Engineer: The binder covers a helical, largely hydrophobic surface with a few polar and charged residues, on a DUF1748-domain-containing protein from Mucorineae.

The target sequence is: MSKILHYTFDAILITTVLAGIKRSTGIQPATSKIESTTIRGYVDKYLGFGEWVFDMSVVYFSHSSYFTKNQNQRD

The starting design, a 94-residue minibinder, is: PPFSVTKVVVAALEILYKIAKKNPNKKKDIIDTLRVVLFLLKIKLKFVEAELEELEEEGEGEEEQEELKEEIEELEEAIKKIEEMIEELLALPN

A model of the two together, with the target as the first chain:
């Protein structure tokens, strides 16, 4: 069980990092070179999940950063 | 095993850090990336610490306990490195 949790979290880390690289540099995996439509579909979904995790995290930090920024400016 | 996802992730972030130092227009997106990964690593650290505590209470899995302690050290080192990269980028004059 713990090994599955570790592998799952590592997979989330990898796809989220790829999303961040894409956002900052525009560099992304060339999934169009994957000939199997089945495998390409899974890879695209996996990468899309990383973008979703990234976007949700940024929204969370933007909300948190807004509150922290206002407090620091008042201090 | 000699392969560590955490080390690969940190290496990729260090490359992004260097890009941000040379490209101010990409700085915000790269800082966002560093913060997102930092958050995820802190969550993973919490899970690994809880797993180690459970094994210590049961008094089982001495080899697994050692592996978790090594993973905790690696995660803490990675977190420290990422925090330093964020601080350096935020301190840059632009």
């Amino acid at each position: 069980m713990s090994k599955i949790l570790h592998y799952t979290f590592d997979a989330i880390l990898i796809t989220t990092v790829l999303a961040g690289i894409k956002r900052s540099t525009g560099i992304q995996p060339a999934t169009s070179k994957i000939e199997s439509t089945t495998i390409r579909g899974y890879v695209d979904k996996y990468l899309g999940f990383g973008e979703w995790v990234f976007d949700m995290s940024v929204v969370y930090f933007s909300h948190s950063s807004y509150f922290t920024k206002n407090q620091n400016q008042r201090d | 095993p000699p392969f560590s996802v955490t080390k690969v992730v940190v290496a990729a972030l260090e490359i992004l850090y260097k890009i941000a130092k040379k490209n101010p227009n990409k700085k915000k997106d790269i800082i966002d990336t560093l913060r997102v990964v930092l958050f995820l690593l802190k969550i993973k650290l919490k899970f690994v610490e809880a797993e180690l505590e459970e094994l210590e209470e049961e008094g089982e899995g001495e080899e697994e306990q050692e592996e978790l302690k090594e993973e905790i050290e690696e995660l803490e080192e990675a977190i420290k490195k990422i925090e330093e990269m964020i601080e350096e980028l935020l301190a840059l004059p632009n």

Analyst: Every structure and binding change I describe is a computational prediction, not an observation. Swaps are always in the binder, and each mutant is built on and compared with the best so far, the working design.

Engineer: On binder helix 2, V36 rests against target F54, S57 and F61, while F47 grazes target F9. My colleague thinks V36F+F47I binds more poorly. Does it?

Analyst: Yes, predicted binding is far weaker. F36 trades target F61 for T16 and V53, and I47 meets target L5 and F9. The ring may be too large for valine's niche, though neither swap is isolated.

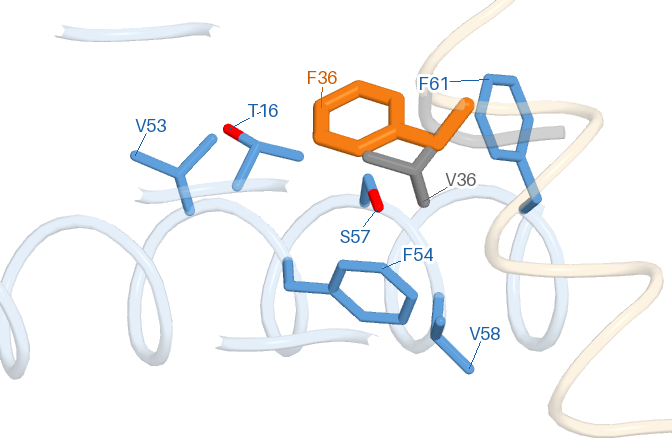
V36F near target T16, V53, F54, S57 and F61, with the old side chain gray, the new one orange and target residues blue. The close-ups each come from a single predicted structure, whose polar contacts are dashed; only those that persist from model to model count as bonds in the text.

Engineer: Binder I43 and K44 both touch target F9, and K44 forms a salt bridge with target D10. Could I43N+K44Y weaken the interaction?

Analyst: Unlikely; it is expected to stay similar. N43 has no lasting contact, while Y44 keeps target F9 and hydrogen-bonds to target H6, perhaps offsetting the lost bridge.

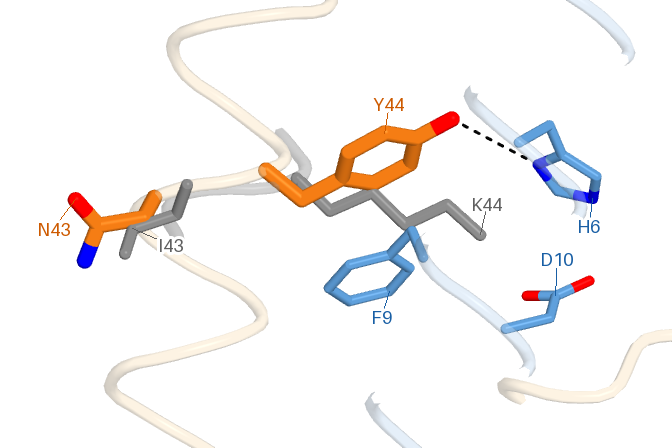
I43N and K44Y beside target H6, F9 and D10.

Engineer: Is R35M+K44Y an upgrade? It replaces that same lysine, along with an arginine lying against target F61.

Analyst: No, it is a predicted sideways move. M35 keeps target F61, and Y44 again engages target H6 and F9. The salt bridge seems replaceable, at least by tyrosine's contacts.

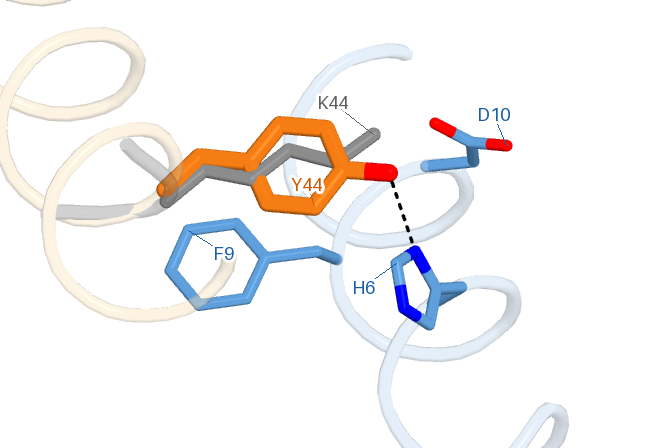
K44Y with target H6, F9 and D10.

Engineer: On helix 2, I30 touches target S24, and L40 sits among target F9, L13 and T16. Good or bad for binding: I30Q+L40F?

Analyst: Bad, as modelled. Q30 only brushes target S24, and F40 shifts to target I12 and V53. The ring may not fit where leucine does, but either swap could be responsible.

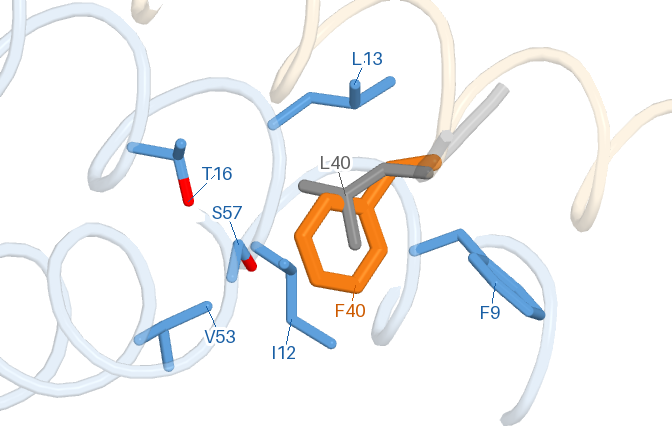
L40F among target F9, I12, L13, T16 and V53.

Engineer: What is I30R+E51H likely to do? Binder I30 starts against target S24, and E51 hydrogen-bonds to target H6.

Analyst: Diminish binding, the prediction says. R30 hardly reaches target S24, H51 bonds to target S2 instead, and binder L16 slips from target I21 to S24. Lost hydrophobic packing may outweigh the new polar contacts.

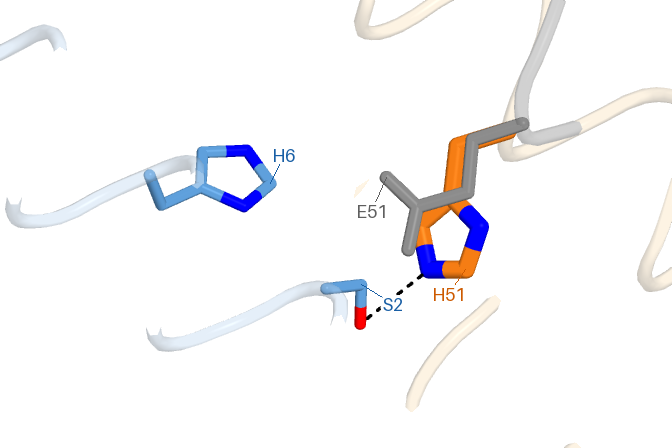
E51H near target S2 and H6.

Engineer: Binder D29 lies against target R23 and S24, and L40 against target F9, L13 and T16. Is it true that D29E+L40K binds more poorly?

Analyst: Yes, computed binding falls sharply. E29 only skims its two partners, and K40 contacts target I12 and T16. Placing a charge in a hydrophobic patch is probably costly, although E29 may contribute.

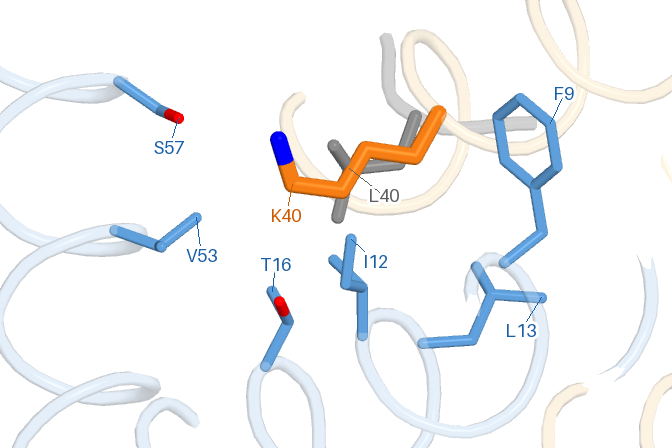
L40K among target F9, I12, L13 and T16.

Engineer: Could F39M+E71N weaken the interaction? Binder F39 leans on target F61, and E71, on helix 3, grazes target H6.

Analyst: Unlikely; it is predicted to strengthen it, and this becomes the working design. Both positions keep their contacts, and binder V9 gains target L13. Flexible methionine might settle better against the ring, but the contacts do not reveal which swap helps.

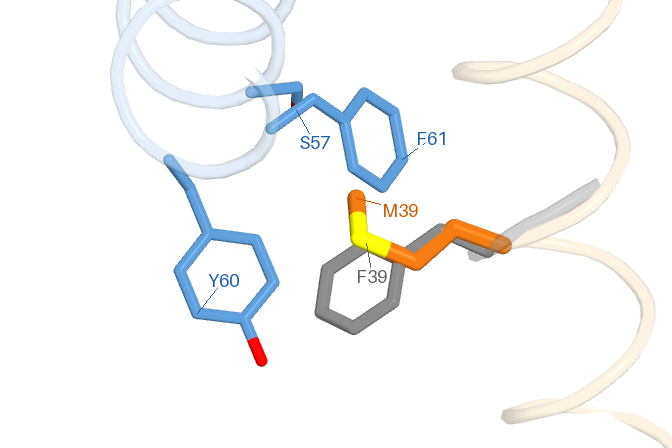
F39M beside target S57, Y60 and F61.

Engineer: On helix 1, V5 touches target D10 and I14, and V9 touches target L13 and V17. Is V5I+V9W an upgrade?

Analyst: No, it is a large predicted downgrade. I5 keeps only target D10, while W9 spans target L13, I14 and V17. Tryptophan reaches further, but its bulk may crowd the helices.

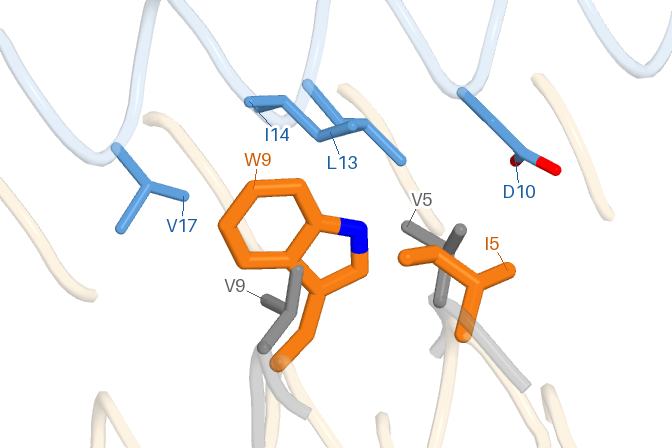
V5I and V9W facing target D10, L13, I14 and V17.

Engineer: Binder L16 rests on target I21, and F47 now rests on target L5. Is L16Q+F47D good or bad?

Analyst: Bad for modelled binding. Q16 retains target I21 and adds a hydrogen bond to target S24, but D47 holds on to nothing. That bond presumably cannot repay the loss of two hydrophobic side chains.

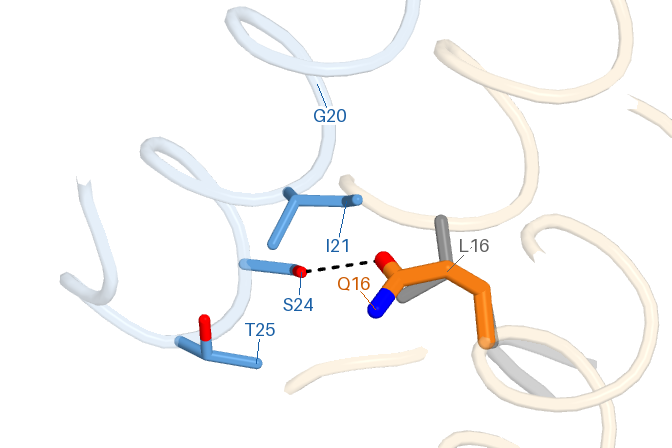
L16Q near target G20, I21, S24 and T25.

Engineer: What should V5I+V36N do? Binder V5 meets target D10 and I14, and V36 nestles among target F54, S57 and F61.

Analyst: It is expected to diminish binding greatly. I5 keeps both partners, while N36 keeps target F54, hydrogen-bonds to target S57 and loses target F61. I suspect a polar amide is poorly suited to this aromatic niche.

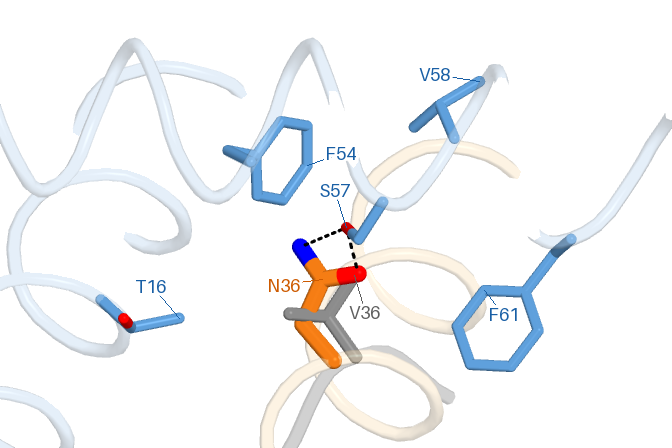
V36N among target F54, S57 and F61.

Engineer: Binder V37, on helix 2, just brushes target L13 and V17, and L68, on helix 3, grazes target H6. My colleague expects V37L+L68N to bind more poorly. Do you?

Analyst: No, predicted binding is comparable, so the working design stays. L37 settles against target L13, T16 and V17, while N68 makes no lasting contact. Binder L40 also loses target F9, so gains and losses may cancel.

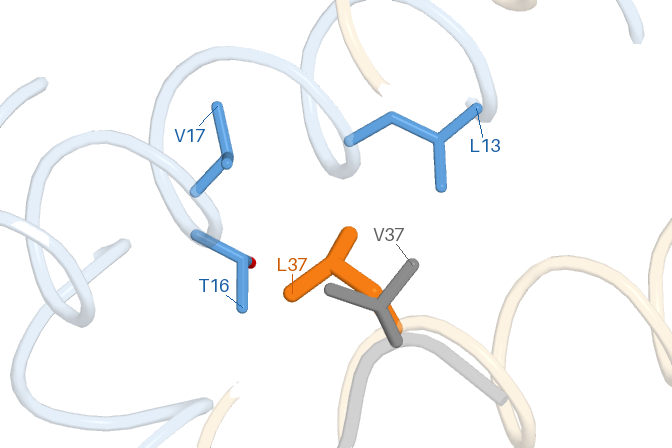
V37L beside target L13, T16 and V17.

Engineer: Could V5Y+V37W weaken the interaction? It replaces the valine against target D10 and I14, and the one skimming target L13 and V17.

Analyst: Yes, it is far weaker in the prediction. Y5 exchanges target I14 for L13, and W37 rests only on target V17. Binder V9, I30 and L41 all lose contacts, suggesting that the large rings disturb neighbouring packing.

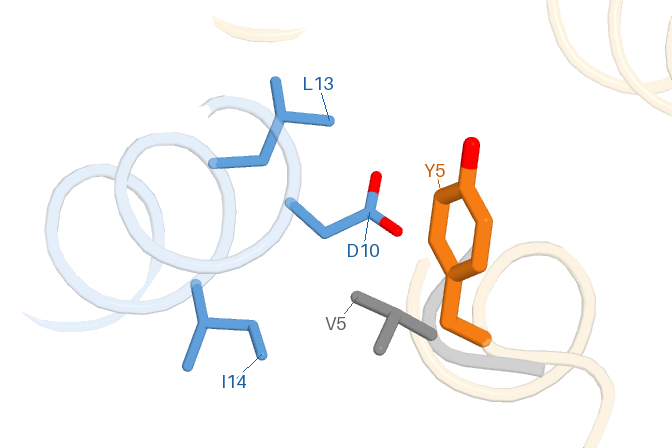
V5Y near target D10, L13 and I14.

Engineer: Binder M39 leans on target F61. E51 touches target M1, hydrogen-bonding to its backbone and to target H6. Is M39W+E51S an upgrade?

Analyst: No, it is a computed downgrade. W39 keeps target F61, but binder R35 loses it, and S51 only grazes target S2. Serine seems too short to make glutamate's hydrogen bonds, and tryptophan may displace its neighbour.

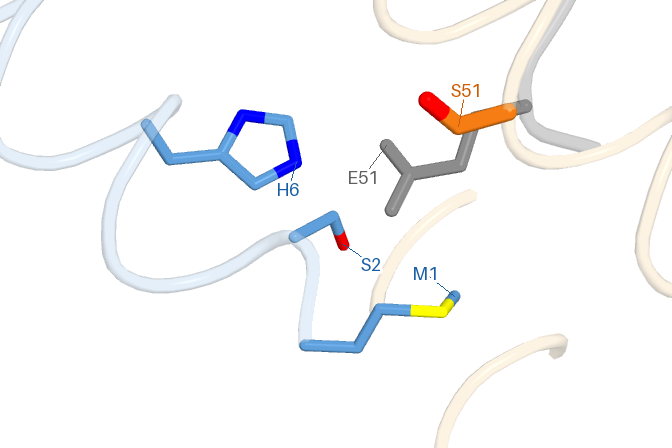
E51S near target M1, S2 and H6.

Engineer: Good or bad for binding: V5P+R35M? Binder V5 starts against target D10 and I14, and R35 against target F61.

Analyst: Neither, as modelled. P5 keeps only target D10, and M35 stays on target F61. Proline may be tolerated this early in helix 1, and methionine can plausibly stand in for arginine's nonpolar stem.

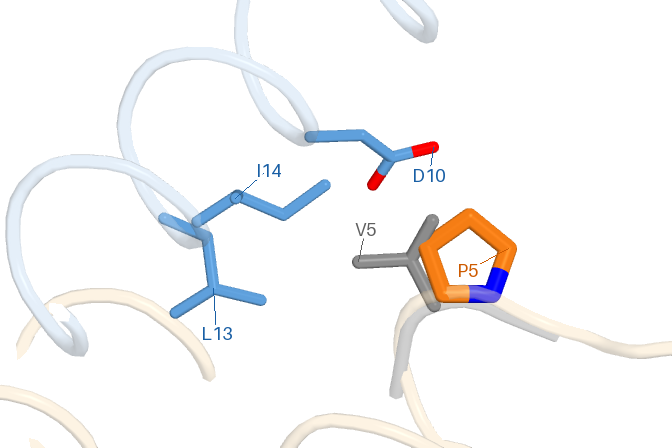
V5P beside target D10, L13 and I14.

Engineer: What is V5H+L40G likely to do? It changes that valine again, plus the leucine among target F9, L13 and T16.

Analyst: Likely diminish binding, by the prediction. H5 hydrogen-bonds to target D10 and loses target I14, while G40 scarcely reaches target L13. The proline mutant also loses target I14 at no apparent cost, so I suspect glycine, which leaves a gap and tends to destabilize helices.

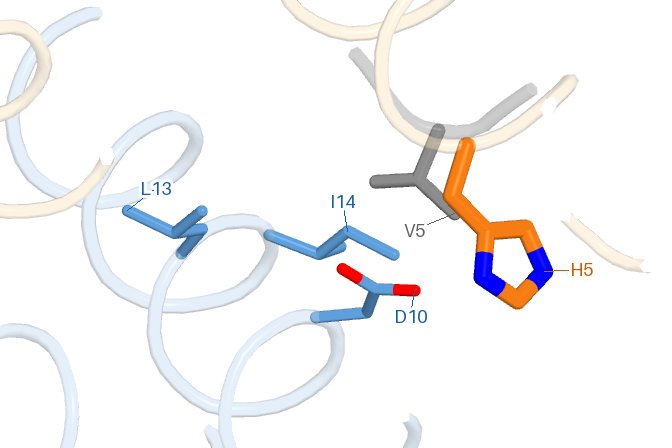
V5H facing target D10, L13 and I14.

Engineer: Binder V5 touches target D10 and I14, and D29 touches target R23 and S24. Does V5P+D29N bind more poorly, as my colleague thinks?

Analyst: No, computed binding is comparable. P5 again keeps only target D10. N29 stays against target S24 and hydrogen-bonds to the backbone of target R23, while binder I30 loses target S24. The new bond may simply balance the lost packing.

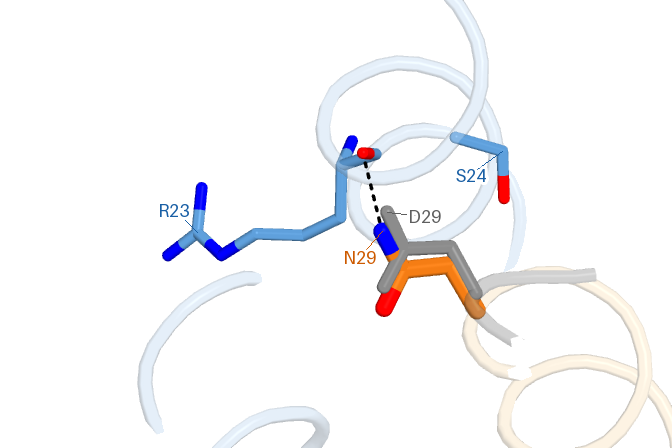
D29N beside target R23 and S24.

Engineer: Could D29N+V37M weaken the interaction? It replaces that aspartate against target R23 and S24, and the valine lightly touching target L13 and V17.

Analyst: Unlikely; it is predicted to strengthen it, and this is the new working design. M37 lies against target L13, T16 and V17. N29 makes backbone hydrogen bonds with target R23 and S24, and binder T33 gains a hydrogen bond to target S24. Methionine probably fills space that valine leaves open, and asparagine's side chain can donate a hydrogen bond where aspartate's cannot. Neither swap appears alone, so the credit cannot be divided.

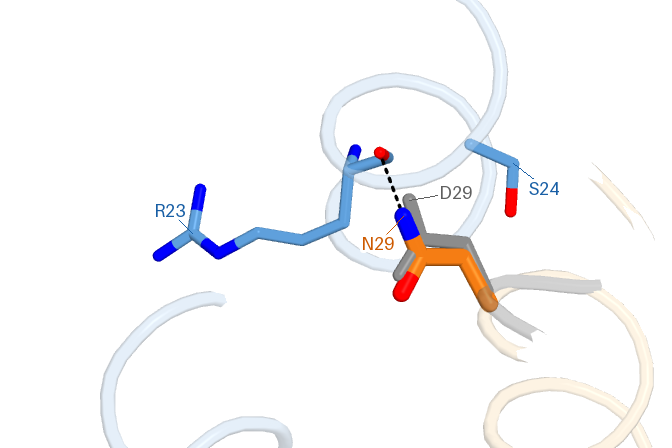
D29N with target R23 and S24.

Engineer: Is D32L+N71D an upgrade? Binder D32, on helix 2, rests on target V58, and N71 grazes target H6.

Analyst: No, it is a predicted sideways move, and neither swap is kept. L32 still rests on target V58, and D71 still grazes target H6. These positions may be fairly indifferent to charge.

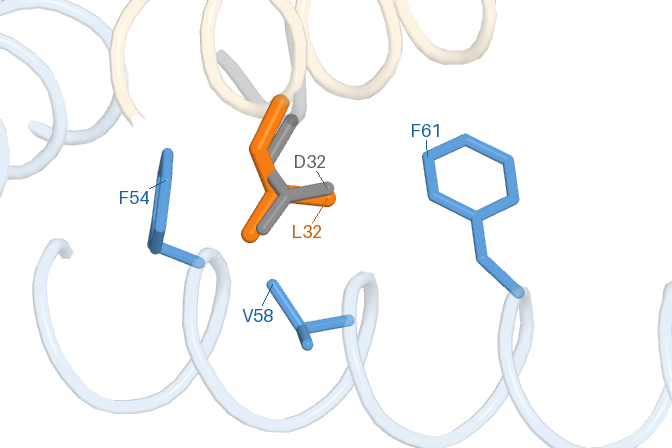
D32L near target F54, V58 and F61.

Engineer: Which design is best overall?

Analyst: The one carrying D29N+V37M+F39M+E71N. It is predicted to bind better than the start, and its interface is modelled with confidence.

Its sequence is: PPFSVTKVVVAALEILYKIAKKNPNKKKNIIDTLRVMLMLLKIKLKFVEAELEELEEEGEGEEEQEELKENIEELEEAIKKIEEMIEELLALPN

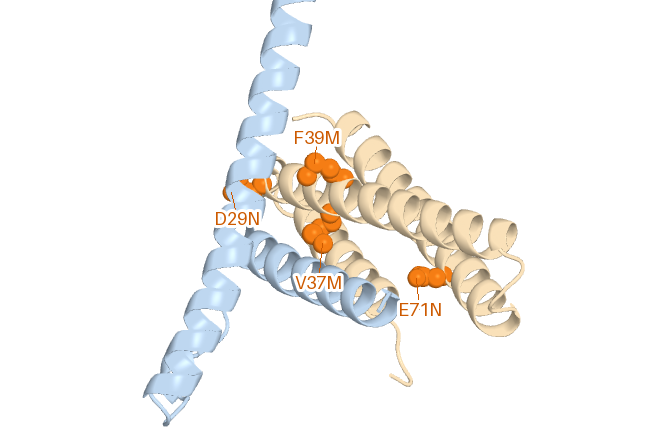
The whole final complex, with the target pale blue, the binder pale orange and the side chains that differ from the start as orange spheres.

Engineer: What does this target want from a binder?

Analyst: The predictions favor a closely fitted hydrophobic face, mostly on binder helix 2, though paired swaps make each position's preference an inference. They favor compact V36 among target F54, S57 and F61, leucine at 40 against target L13 and T16, and flexible methionines at 37, against target L13, T16 and V17, and at 39, against target F61. Nonpolar binder V9, L16 and F47 extend that face over target V17, I21 and L5.

At the edges, they favor hydrogen bonds: binder N29 and T33 around target G20, R23 and S24, and the long binder E51 reaching target S2 and H6. Binder positions 32, 35, 43 and 44 appear more forgiving, and position 5 accepts proline.

They argue against large rings at binder positions 5, 9, 36, 37 and 40, polar or charged replacements at 16, 30, 36, 40 and 47, and cutting back the side chains at 40 or 51. An added hydrogen bond does not seem to repay a poor fit in the hydrophobic centre.